The binder covers a mostly helical face of its target, a lysozyme inhibitor LprI-like N-terminal domain-containing protein from Oceanospirillales. The surface mixes hydrophobic and polar side chains with short stretches of loop, and the binder, a 69-residue minibinder, lays its first and third helices against it. All structures and binding effects here are computed; nothing has been measured.

Target sequence: MNKMISLLFAFVSLSAFATDAAPDCQNATTTMEINQCALLQLEMAEAEMYRYLDAALNDHEADASLVESIQLAQEAWEGYREAHCDAVYTQWRDGTIRGVMSLSCKKQLTQARTHTLWASFLITMEGESSLPEPEH

Starting binder: DDDFDDAVAKIIFQIQNLVDDGGDEEEAKELVEQLESLLENNDGDDDDDKEQKQIKKYMKKFLKQISQQ

On the binder's helix 1, D6 hydrogen-bonds to target T31, F13 lies among target I34, C37, A38, Q41 and V100, and D20 forms a salt bridge with target K107. On helix 3, Q54, I55 and Y58 gather around target W92. Replacements are always in the binder, and the partners they touch are always the target's. Each mutant is compared with the parent, the best design so far.

With D6Q+Q16F+D20L+Q54I, the binder is expected to bind far less tightly. The new side chains stay near their old partners but give up hydrogen bonds to T31, Q108 and the Q91 backbone, along with D20's salt bridge. Binder D21 picks up K107 and Q111, apparently too little compensation.

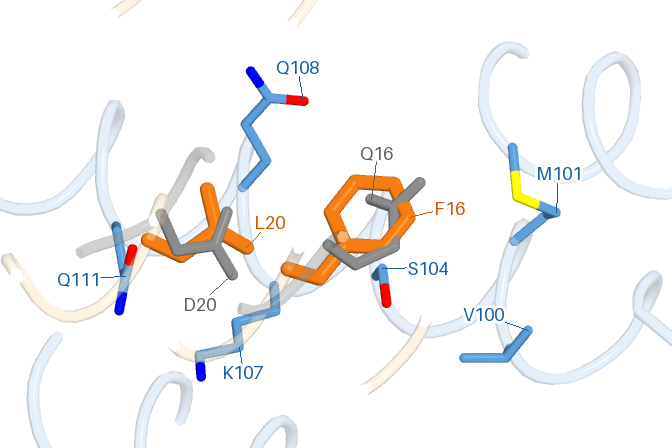
D20L and Q16F near target M101, S104, K107 and Q108, with old side chains gray, new ones orange and target residues blue. Here and below, any dashes link polar atoms that lie close in one sampled model; a bond that most other predictions lack is treated as absent in the text.

For D6Y+Q16T+N17Q+D20W, we'd expect binding to be much weaker than the parent's. New hydrogen bonds do form: Y6 to the A28 backbone, T16 to S104, Q17 to Q41, and W20 to Q111 and H136. But the bonds to T31 and the K107 salt bridge disappear again, suggesting that polar contacts here are not interchangeable.

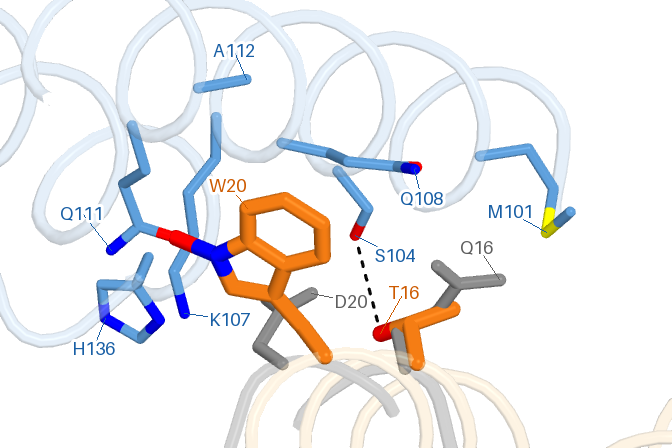
D20W and Q16T beside target S104, K107, Q108, Q111 and H136.

The prediction for A9L+N17D+Q54S+Y58F places it far below the parent. L9 reaches beyond T31 to I34, I97 and V100, while D17 stays peripheral. On helix 3, F58 keeps W92 and M101, but the short S54 loses the Q91 backbone bond and binder I55 leaves W92 and I97. That loosening may outweigh the added hydrophobic contact.

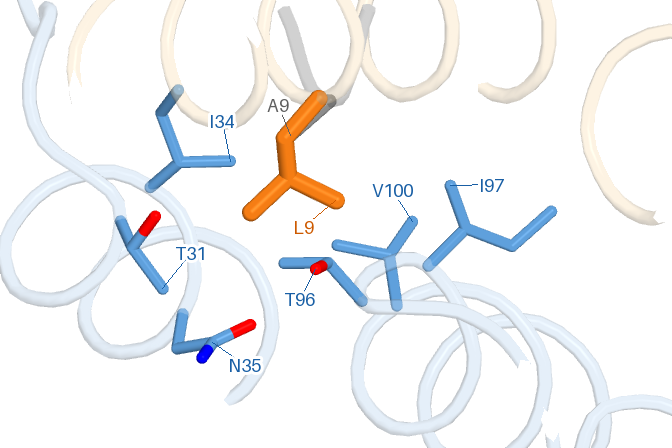
A9L among target T31, I34, I97 and V100.

Against the parent, D5N+I12Y ranks far lower for predicted binding. No reliable complex emerges, so there are no new contacts to read. D5 had rested against T96 and I12 against I97, where a rigid tyrosine may be too bulky.

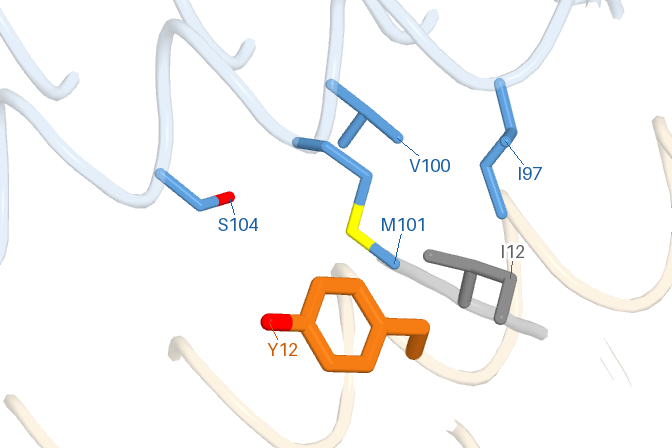
I12Y near target I97, V100, M101 and S104.

Once A9M+I12Y+D20T+Q54W is introduced, the modelled interaction weakens sharply, and the binder's position is again uncertain. Tyrosine at 12 is shared with the previous mutant, although enlarging residues 9 and 54 or removing D20's charge could also contribute.

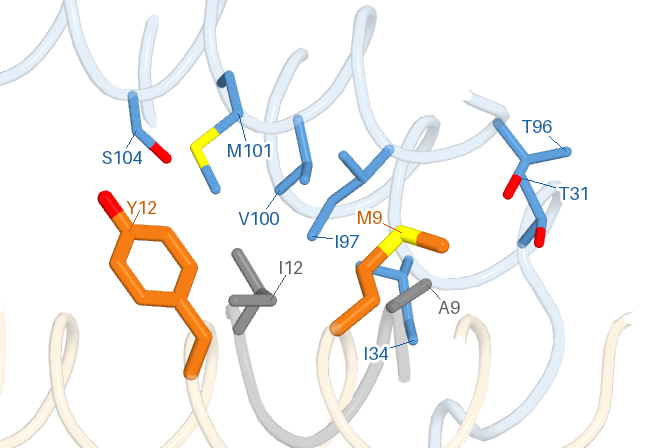
A9M and I12Y facing target T31, I34, I97 and V100.

Carrying D5Y+K10R+Q16G+I55P, the predicted complex appears far less stable, with no trustworthy arrangement. The original residues touched T96, I34, S104 and W92, respectively. Glycine and proline both tend to destabilize helices, so the binder's own fold may suffer.

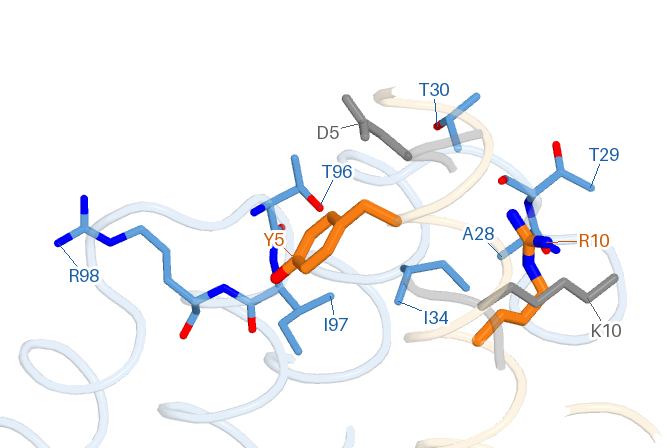
K10R and D5Y near target T30, I34 and T96, with the mutant laid onto the parent's pose.

With A9E+Q54M, the binder is expected to bind about as tightly as the parent, which stays in place. E9 adds contact with I34 and V100, while M54 lies against Q91 and W92 without the backbone hydrogen bond. Either both replacements are tolerated or their effects cancel.

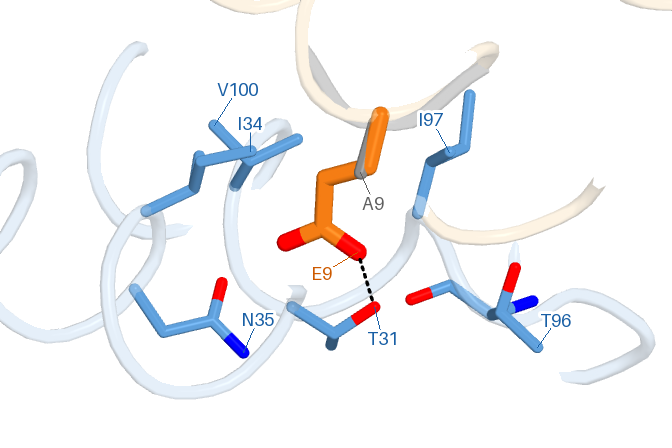
A9E beside target T31, I34 and V100.

For A9D+D20N+S37K+E51L, we'd expect stronger binding, and this mutant becomes the parent. Where alanine only touched T31, D9 hydrogen-bonds to T31, T96 and the I97 backbone; a short carboxylate is well suited to such hydroxyls and backbone amides. N20 bonds to the S104 backbone, and binder D21 takes over the K107 salt bridge. L51 trades its bonds to T96 for contact with W92, while binder K37, on helix 2, makes no lasting contact. D9 is an attractive explanation, but it arrives with other changes.

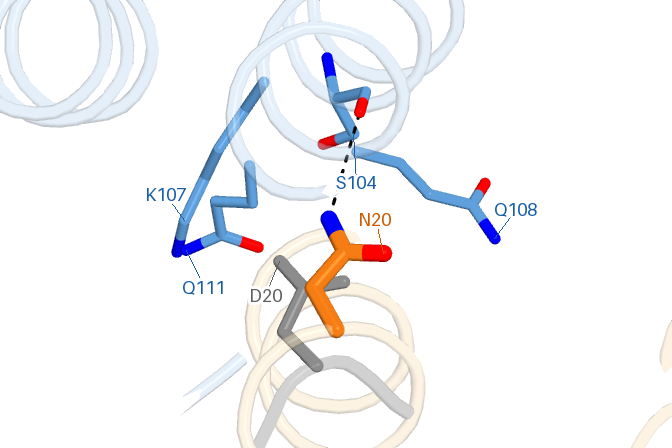
D20N beside target S104, K107, Q108 and Q111.

The prediction for I12M+L51N places it above the parent, so both replacements are carried forward. M12 keeps I97 and exchanges V100 for M101, plausibly because a flexible, unbranched chain adapts to this hydrophobic patch. N51 leaves W92 for D94 and G95, a loop that may prefer a polar neighbor, and binder K50 now touches D94 too. The share of each replacement is unresolved.

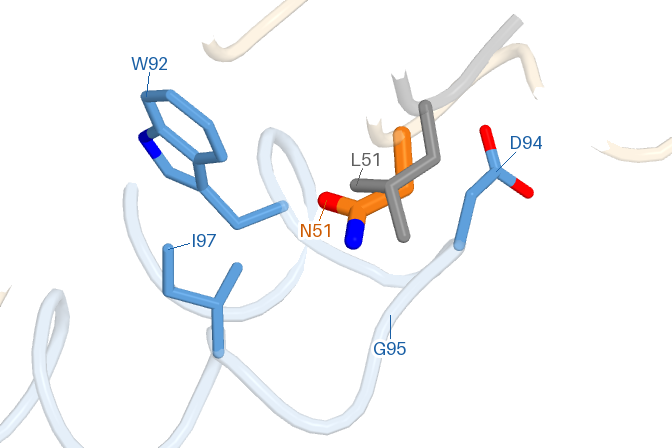
L51N near target W92, D94, G95 and I97.

Against this new parent, K10E+M12Y+F13V+N20K ranks far lower for predicted binding, and no dependable binding mode is found. Besides putting tyrosine at 12, it shrinks F13, reverses the charge next to I34 and brings a lysine near target K107. Any of these could be responsible.

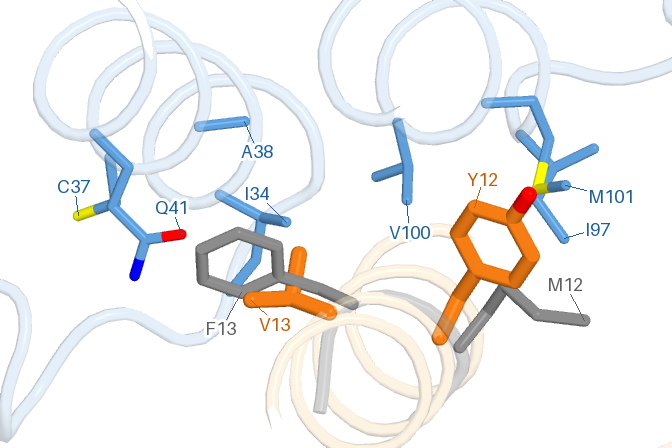
F13V and M12Y near target I34, Q41, I97 and V100, with the mutant laid onto the parent's pose.

Once D5E+D9A+Q16F+N51L is introduced, the modelled interaction weakens. A9 retains only a touch on T31, F16 loses M101, L51 returns to W92, and binder N20 lets go of the S104 backbone. E5 gains hydrogen bonds to T96, but these do not seem to make up for the network around D9.

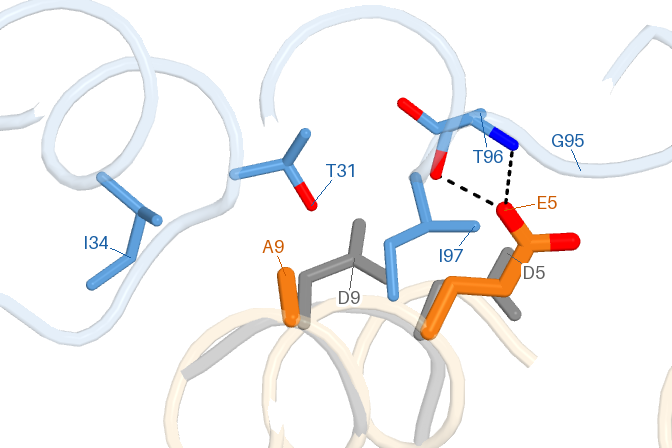
D9A and D5E beside target T31, T96 and I97.

Carrying D6W+D9E+Q16M+K50R, the predicted complex appears far less stable. M16 keeps the same partners, and R50 even forms a salt bridge with D94. However, W6 bonds to the T29 backbone instead of T31, and the longer E9 keeps both threonines but misses the I97 backbone. This end of helix 1 seems to fit short acidic residues best.

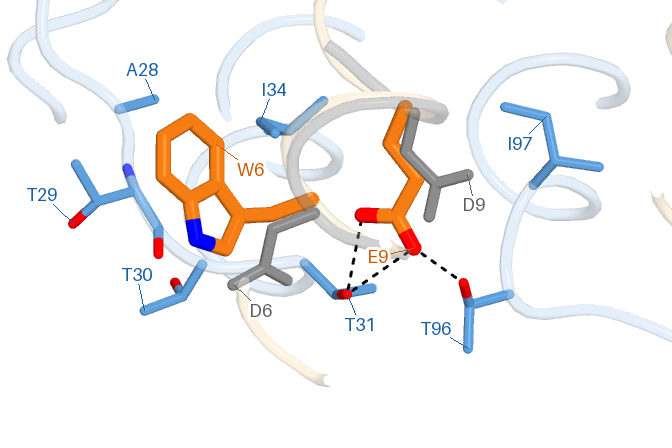
D9E and D6W near target T29, T30, T31, T96 and I97.

With Q16F+D21E, the binder is expected to bind less tightly. F16 adds contact with V100, but E21 abandons K107, Q111 and H136, and neighboring N20 loses S104 and Q108. Binder K50 gains a salt bridge with D94 while also nearing the like charge of R93. The lost polar contacts at the end of helix 1 are a likely cost.

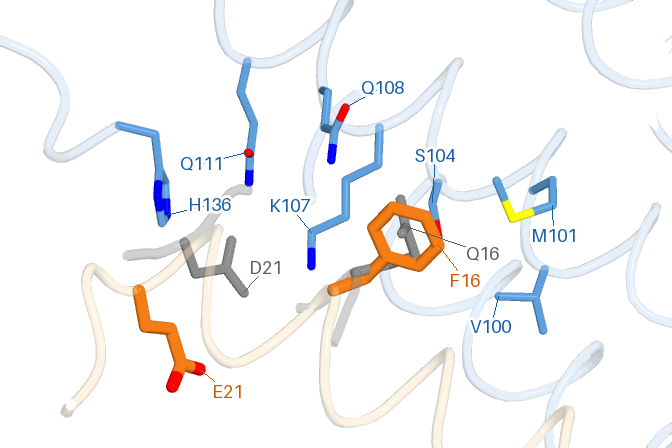
Q16F and D21E near target V100, S104, K107, Q111 and H136.

For K50P+I55R, we'd expect binding to be far weaker than the parent's. P50 no longer holds D94, and R55 leaves hydrophobic I97 to bond with the D94 backbone. Binder N51 comes off the loop while binder F62 moves onto W92 and M101. Helix 3 appears to shift, perhaps because of the proline, the new charge, or both.

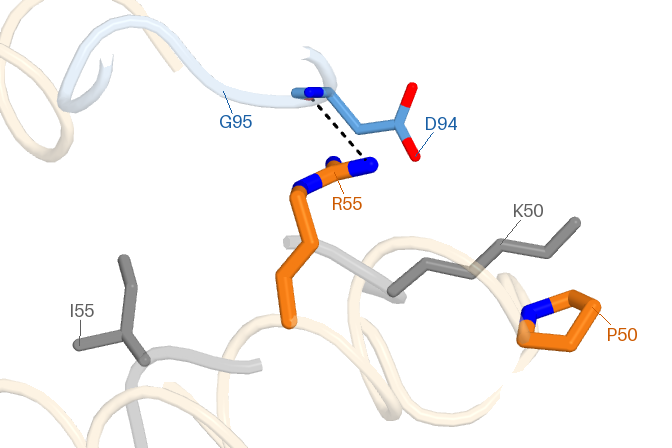
I55R and K50P beside target D94 and G95, with the parent laid onto the mutant's pose.

The prediction for F13S+N20E places it far below the parent, without a credible docked structure. Serine cannot fill the space that phenylalanine occupied between I34 and V100, which is the simplest explanation, although replacing N20 may also disturb the bond to S104.

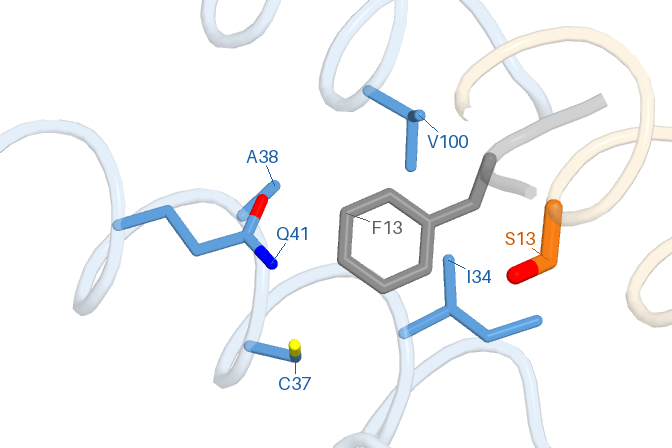
F13S among target I34, C37, A38, Q41 and V100.

Against the parent, F13M+Y58Q ranks far lower for predicted binding. M13 keeps the hydrophobic partners but loses Q41. Q58 still touches W92 and M101, though without an aromatic face, and binder K50 and N51 leave the D94 loop. Similar partners need not mean an equally snug fit.

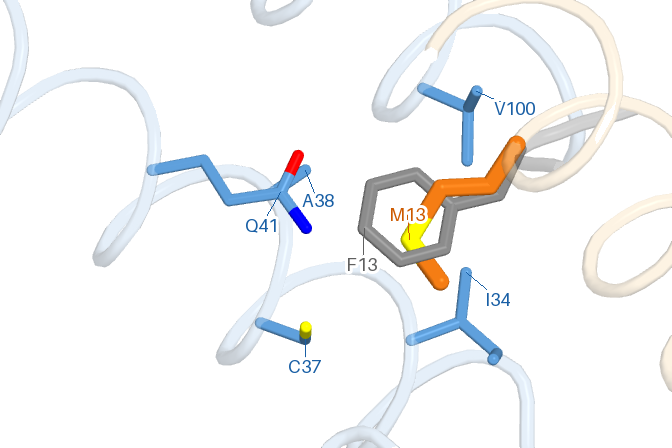
F13M facing target I34, C37, A38, Q41 and V100.

Once F13Y+V19T+Q54K+Y58W is introduced, the modelled interaction weakens greatly. Y13 also loses Q41, and T19 gives up a marginal touch on Q108, whereas K54 and W58 preserve their contacts. Binder D9 loses the I97 backbone, and M12 and Q16 lose M101. The larger rings may displace helix 1, but the contacts do not single out a cause.

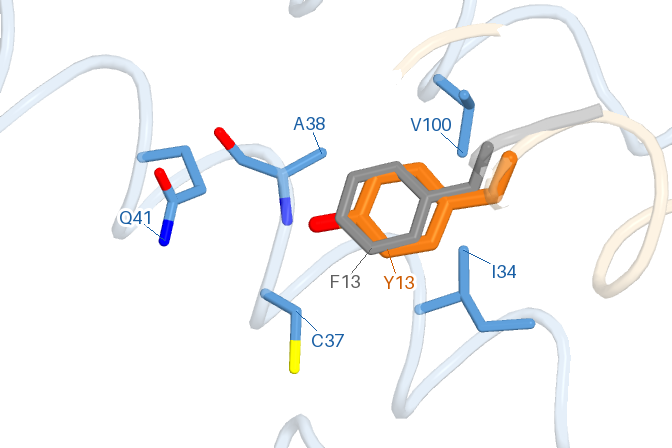
F13Y against target I34, C37, A38, Q41 and V100.

Carrying D5E+D9A+N20Y+D21E, the predicted complex appears far less stable. E5 again bonds to T96 while A9 forfeits the aspartate's network. Y20 keeps Q108 but loses the S104 backbone, and E21 holds K107 without Q111 or H136. Polar anchoring is thus eroded at both ends of helix 1.

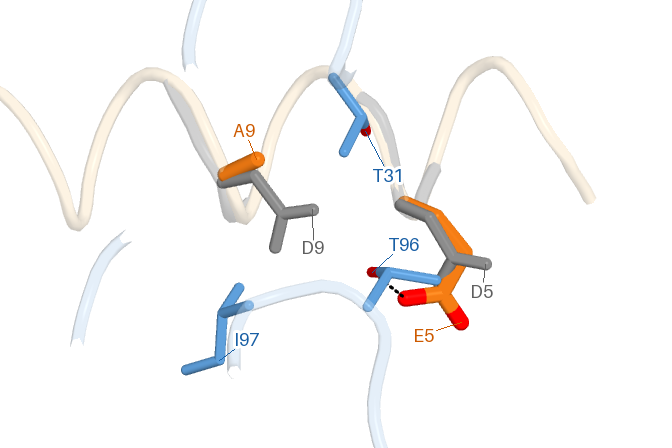
D9A and D5E next to target T31, T96 and I97.

With N51H+Y58V, the binder is expected to bind far less tightly. H51 moves from D94 and G95 to W92, and the small V58 no longer reaches M101. Binder K50 and I55 also lose their partners, so helix 3 seems to be less well seated.

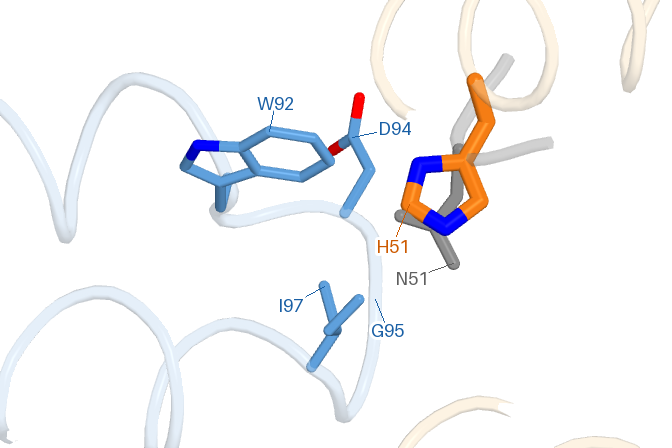
N51H near target W92, D94, G95 and I97.

The best design overall is therefore the starting binder with A9D+I12M+D20N+S37K+E51N. It is predicted to bind far better than the start, and its interface is modelled with confidence.

Final binder: DDDFDDAVDKIMFQIQNLVNDGGDEEEAKELVEQLEKLLENNDGDDDDDKNQKQIKKYMKKFLKQISQQ

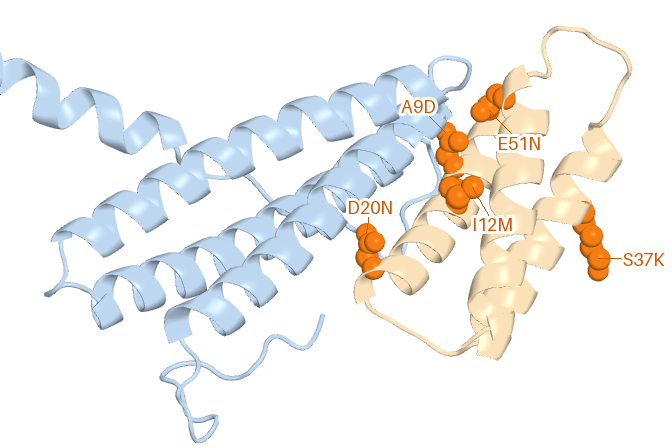
The final complex, with the target pale blue, the binder pale orange and side chains that differ from the start as orange spheres.

For this target, the predictions favor a hydrophobic center flanked by short polar side chains, although every preference is inferred from combined replacements. At the center, they favor binder F13 against target I34, C37, A38, Q41 and V100, with flexible M12 against I97 and M101. At one end of helix 1, aspartates at 6 and 9 engage target T31, T96 and the I97 backbone. At the other, Q16 lies against M101 and S104, N20 bonds to the S104 backbone, and D21 pairs with K107. On helix 3, the predictions favor polar N51 beside the target's D94 loop, hydrophobic I55 against I97, and Y58 across W92 and M101, with glutamine or possibly methionine at 54.

They disfavor tyrosine at 12, the substitutes tried for F13 and Y58, bulky residues at 6 and 20, lengthening D21, and proline or glycine in the contacting helices. Extra contacts generally bring no predicted gain when they come at the expense of these anchors.